Engineer: The target is a DUF6894 domain-containing protein from an unclassified Mesorhizobium.

Target sequence: MPRYFFDFHNDGEESTDDEGSEWESQQDAIDEAVRALVEITRELLPGTQQKELALRVFDDARGPVATATIRFEVTT

Starting nanobody, numbered sequentially like the target: QVQLVETGGGLVQPGGSLRLSCTASGFTLRFYTTTWYRQAPGKQRELVAVIAPLNGPTNYTDSVRGRFTISRDNTKNMVYLQMNSLKPEDTAVYYCNVYYNDSWGQGTQVTVSS

Predicted starting complex, target first:
């Protein structure tokens, strides 16, 4: 199966995915990025006033595939 | 294909140690809450340990706190359960699971006996 890489962005901090994971299709990898990003928000959003999170998806040639982004804000 | 596989179980004497491994294929454990459960014969499946995504905290059921340690190796896409000071009461089949996964593997048998 093709391998995809998911680099993580958290308010300007970047975390590179050196291992990757295997997915049957590009769309399956994009769907995982969305699913994973939603899961991460449960841990990171409570207690914050502003947050920008993203997963950048790359194929096995490190070509960009997609970016899933959540921007969160509490205004008062 | 998303799968979780548990390994590392076995027979051990009281006071001994084992390290269980949870290996994921088809997704990245770094981004998910991973939980170890156990089920002894005739009992309900119970939570043992949990590790939150990324750099998130860990937590344990009271009966294992201080003896078991959950950890994650993101470079290998694995979650571990280090079990120390094992007791006969720890005898069970151990399962790992992630929040959104609605299926369970076969688990790994841990038997603590003299």
């Amino acid at each position: 199966m093709p391998r995809y890489f998911f680099d993580f962005h958290n308010d300007g901090e970047e975390s590179t995915d050196d291992e990757g994971s295997e997915w049957e299709s590009q769309q399956d990898a994009i769907d995982e990025a969305v699913r994973a990003l939603v899961e991460i928000t449960r841990e990171l959003l409570p207690g914050t006033q502003q947050k920008e999170l993203a997963l950048r998806v790359f194929d096995d040639a490190r070509g960009p595939v997609a970016t899933a982004t959540i921007r969160f804000e509490v205004t008062t | 294909q998303v799968q979780l596989v548990e390994t590392g179980g076995g027979l051990v004497q009281p006071g001994g140690s084992l390290r269980l491994s949870c290996t994921a294929s088809g997704f990245t454990l770094r981004f998910y809450t991973t939980t170890w459960y156990r089920q002894a014969p005739g009992k309900q499946r119970e939570l043992v340990a949990v590790i939150a995504p990324l750099n998130g905290p860990t937590n344990y059921t009271d009966s294992v706190r201080g003896r078991f340690t959950i950890s994650r190796d993101n470079t290998k896409n694995m979650v571990y359960l280090q079990m120390n000071s094992l007791k006969p009461e720890d005898t069970a089949v151990y399962y790992c699971n992630v929040y959104y996964n609605d299926s369970w593997g076969q688990g790994t048998q841990v038997t603590v006996s003299s």

Analyst: All structures and binding effects here are computed, not measured, and may be mistaken.

Engineer: The first variant is R30->H, in the binder's CDR1. What does it do?

Analyst: R30 lies lightly against the target's F6, F8, S15, T16 and D17. With histidine, predicted affinity falls, and no reliable binding mode emerges. Histidine is shorter and mostly neutral, so it may lack the reach and charge that suit the area around target D17.

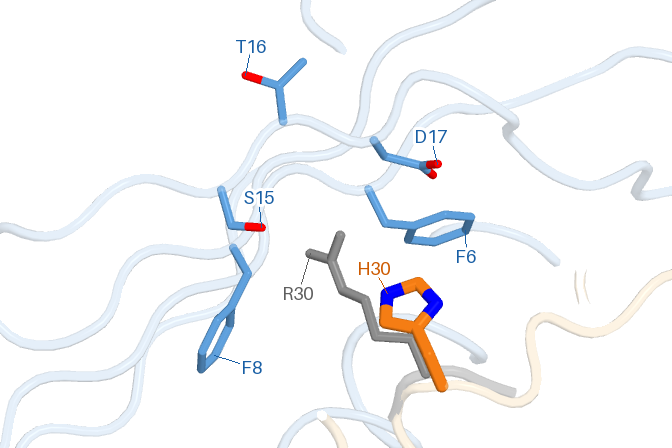
R30->H laid onto the parent's pose near target F6, F8, S15, T16 and D17, with the old side chain gray, the new one orange and target residues blue. The close-ups each come from a single predicted structure, whose polar contacts are dashed; the discussion ignores those that don't recur across predictions.

Engineer: What about P53->D in CDR2?

Analyst: The proline rests on the target's helical E43. Aspartate is predicted to weaken binding, and the nanobody's placement becomes uncertain. A negative charge beside an acidic helix is a likely cause, though losing proline's rigidity could also matter.

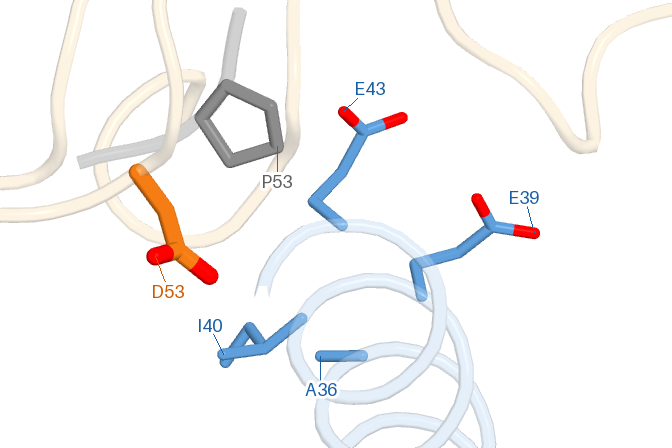
P53->D with target A36, E39, I40 and E43.

Engineer: And F27->G, which removes a CDR1 side chain?

Analyst: F27 sits against target W23. Predicted affinity is about the same without the ring. Glycine only grazes W23, so that packing seems to contribute little in this parent, which keeps F27.

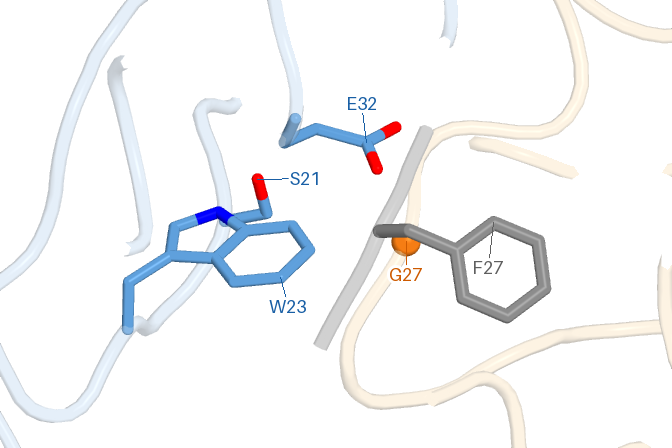
F27->G with target S21, W23 and E32.

Engineer: Next door, what does G26->Y do?

Analyst: G26 just brushes the target's S21, E22 and W23. The modelled interface is essentially unchanged in quality. Tyrosine lies against target M1 and E22, while binder Y99 loses its packing with target R42. The gain and loss may offset each other.

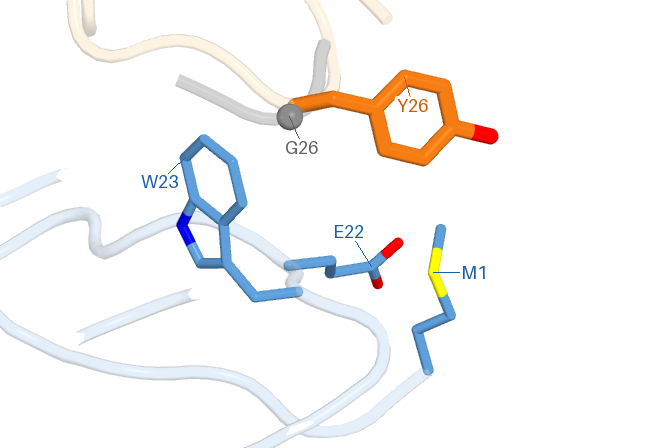
G26->Y with target M1, E22 and W23.

Engineer: And G26->M, in place of the same lightly touching glycine?

Analyst: Predicted binding holds steady. Methionine makes only glancing contact with target M1, E22 and W23. This position appears to tolerate bulk without profiting from it, and the parent stays as it is.

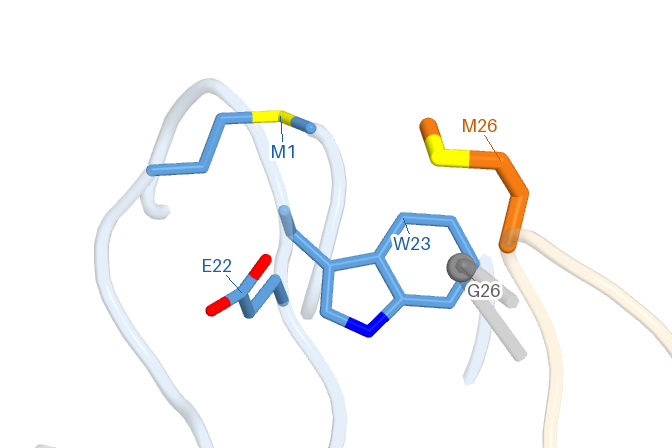
G26->M with target M1, E22 and W23.

Engineer: How does F31->Y fare in CDR1?

Analyst: F31 nestles among the target's F8, A36, I40 and L55, a hydrophobic patch where helix meets strands. Tyrosine is predicted to destabilize the complex, which no longer has a well-defined arrangement. The added hydroxyl probably finds neither room nor a polar partner there.

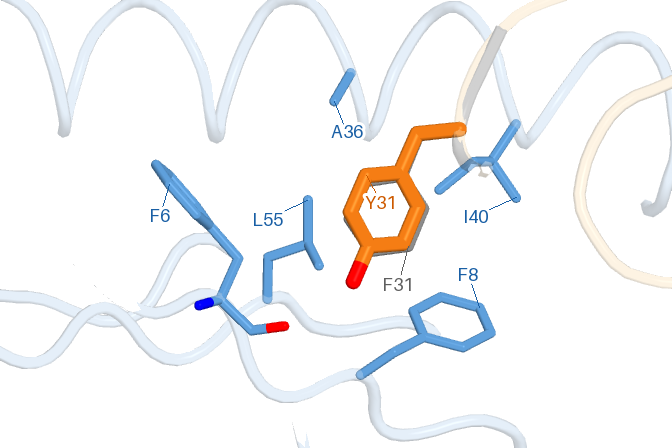
F31->Y laid onto the parent's pose, with target F6, F8, A36, I40 and L55.

Engineer: What happens with L54->E in CDR2?

Analyst: L54 covers target F8 and I40, part of the same patch. The variant is predicted to bind more weakly, and its position on the target is unresolved. Glutamate would have to shed water to lie against nonpolar side chains, a plausible penalty.

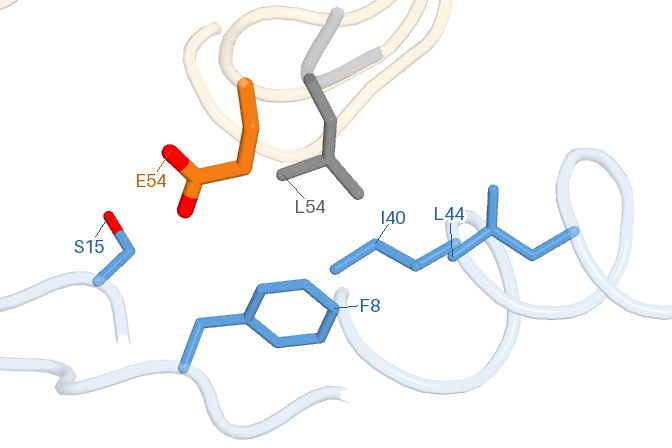
L54->E with target F8, S15, I40 and L44.

Engineer: In CDR3, what comes of Y99->F?

Analyst: Y99 leans on the target's E39 and R42. The modelled interface deteriorates, leaving no dependable docking. Only the hydroxyl is removed, which suggests that this charged surface prefers a ring with a polar group, although the tyrosine shows no hydrogen bond to the target.

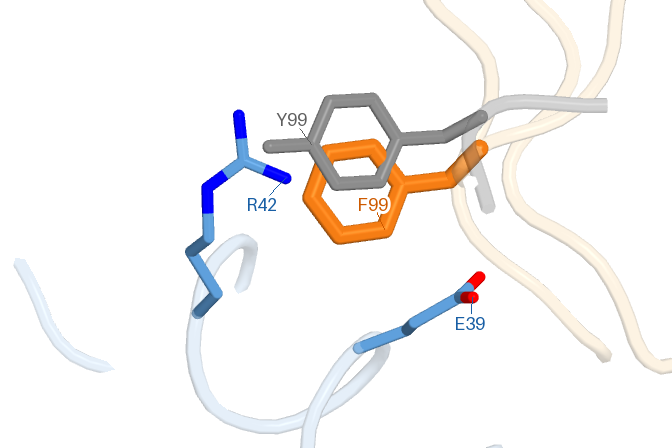
Y99->F with target E39 and R42.

Engineer: What about Y32->R in the binder's CDR1?

Analyst: Binder Y32 hydrogen-bonds to target E32 and lies along E32, A36 and E39. With arginine, predicted affinity rises. It forms salt bridges with target E32 and E39 and keeps contact with A36. Pairing with those acids probably outweighs having the target's positive R35 close by.

The surroundings shift too. Binder T28 now hydrogen-bonds to target E32 through both backbone and side chain, and binder R30 bonds to the backbone of target S15. Meanwhile, binder F31, A52 and Y99 lose their packing with target I40, E43 and R42, respectively. This variant becomes the parent.

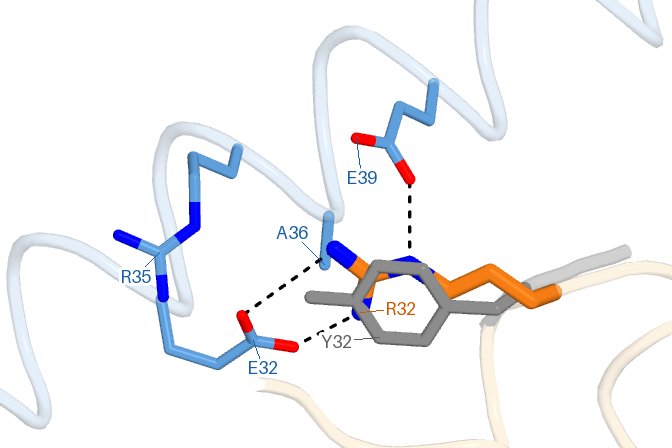
Y32->R with target E32, R35, A36 and E39.

Engineer: On that parent, what does F31->I do?

Analyst: F31 now sits among target F6, F8, A36 and L55. Predicted affinity falls sharply, and the model cannot settle on a placement. Isoleucine is hydrophobic but smaller and branched near the backbone. Taken with the tyrosine result, this suggests the site needs a flat, wholly nonpolar ring.

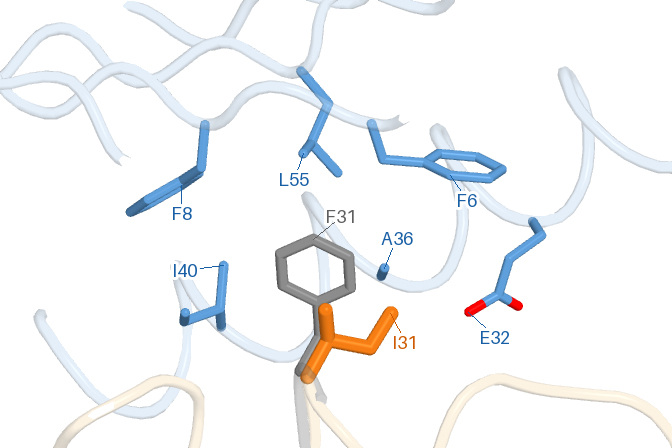
F31->I laid onto the parent's pose, with target F6, F8, E32, A36, I40 and L55.

Engineer: And Y99->H?

Analyst: In this parent, Y99 has only a faint contact with target E43. Histidine is predicted to strengthen binding. It hydrogen-bonds to E43, so the compact polar ring seems well placed for that acid. This also fits the predicted loss with phenylalanine, whose side chain cannot make such a bond. H99 joins R32 in the parent.

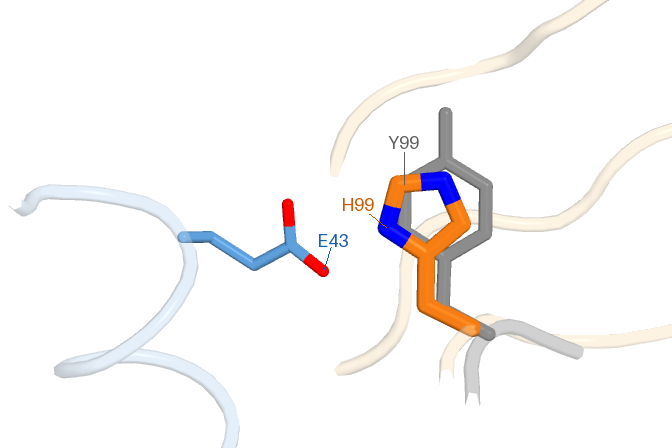
Y99->H with target E43.

Engineer: What is the effect of F27->H?

Analyst: F27 now only skims the target's W23 and E32. The variant is predicted to bind much more weakly, with no trustworthy binding mode. The contacts don't explain this, especially as glycine is tolerated here in the starting design. The different parent or an effect on loop shape might be responsible.

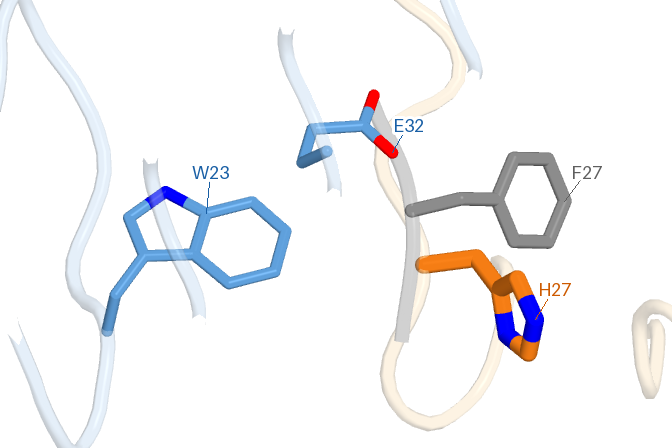
F27->H laid onto the parent's pose, with target W23 and E32.

Engineer: How about T28->S, also in CDR1?

Analyst: T28 hydrogen-bonds to target E32 with its backbone and its side chain. The modelled interface deteriorates badly. Serine loses those bonds and hardly reaches E32, despite retaining a hydroxyl. Threonine's methyl group may supply nonpolar bulk that helps seat the loop.

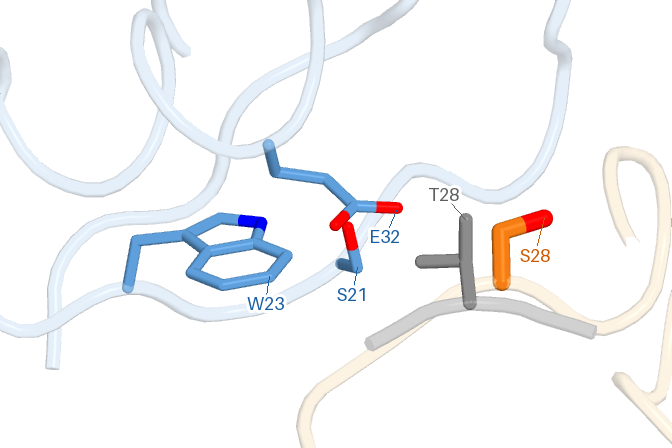
T28->S with target S21, W23 and E32.

Engineer: What does the binder's R32->H do?

Analyst: R32 bridges target E32 and E39 and rests on A36, near R35. Histidine is predicted to destabilize the complex severely, and the docking becomes unreliable. It is probably too short and too weakly charged to span those acids.

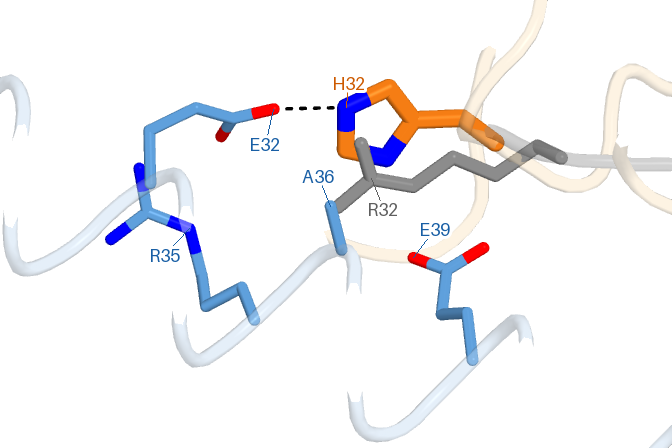
R32->H with target E32, R35, A36 and E39.

Engineer: And R32->Y, which puts the original residue in place of that bridging arginine?

Analyst: Predicted affinity falls steeply, and no clear binding geometry remains. Tyrosine cannot form the salt bridges, which likely accounts for the loss. This variant differs from the starting design only by H99, so the histidine apparently cannot make up for the missing arginine.

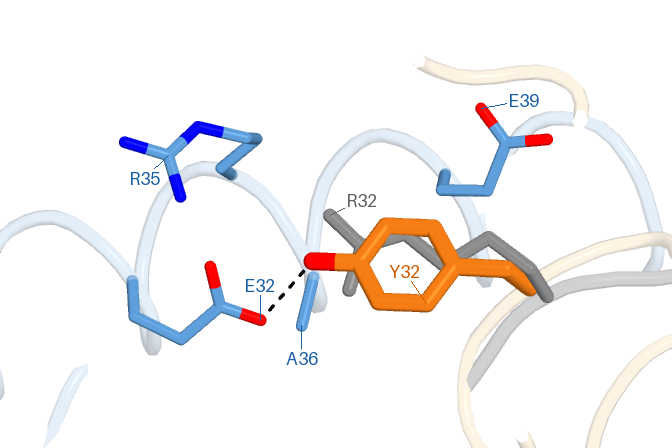
R32->Y with target E32, R35, A36 and E39.

Engineer: What happens with T28->L?

Analyst: It replaces the threonine whose backbone and hydroxyl bond to target E32. The mutation is predicted to stabilize the complex. Leucine keeps the backbone hydrogen bond and fits against target F6, W23 and E32. Alongside the serine result, this suggests that nonpolar bulk matters more here than a hydroxyl. L28 is carried forward.

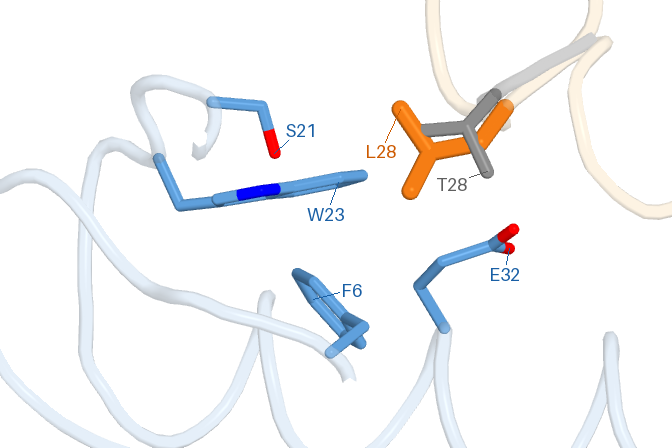
T28->L with target F6, S21, W23 and E32.

Engineer: Which design comes out best overall?

Analyst: The one with T28->L/Y32->R/Y99->H. It is predicted to bind far more tightly than the starting nanobody, and its interface is modelled with confidence.

Final sequence: QVQLVETGGGLVQPGGSLRLSCTASGFLLRFRTTTWYRQAPGKQRELVAVIAPLNGPTNYTDSVRGRFTISRDNTKNMVYLQMNSLKPEDTAVYYCNVHYNDSWGQGTQVTVSS

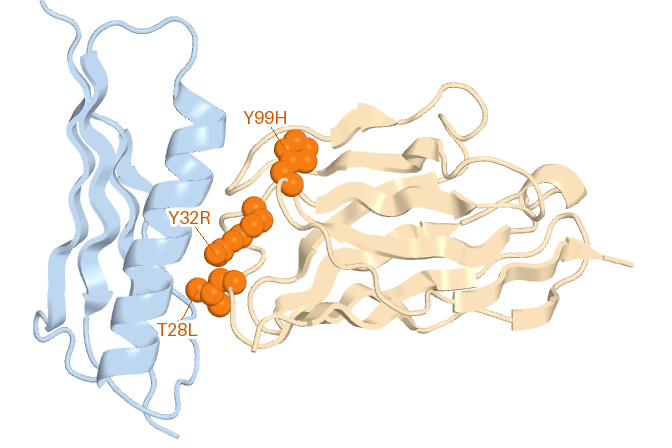
The whole final complex, with the target pale blue, the binder pale orange and the side chains that differ from the start as orange spheres.

Engineer: So what does this target want from a binder?

Analyst: The predictions favor nonpolar side chains on its hydrophobic patch and positive or hydrogen-bonding ones at the surrounding acids. On the patch, binder F31 meets target F6, F8, A36 and L55. Binder L54 covers target F8 and I40, with binder P53 also on I40. Binder L28 extends the coverage to target F6 and W23 while its backbone bonds to target E32.

Among the polar contacts, a long, positive side chain is favored at binder position 32, where arginine spans target E32 and E39. Binder R30, in the final model, forms a salt bridge with target D17 and hydrogen bonds with S15 and the backbone of F6. At binder position 99, a polar ring is preferred, with histidine bonding to target E43. Binder T33 also bonds to that acid, and binder Y100 rests on target R42, though neither is tested by mutation.

The predictions argue against acids at binder positions 53 and 54, tyrosine or isoleucine at 31, serine at 28, phenylalanine at 99, histidine at 27 and giving up the arginine at 30 or 32. Extra bulk at binder position 26 brings no predicted benefit.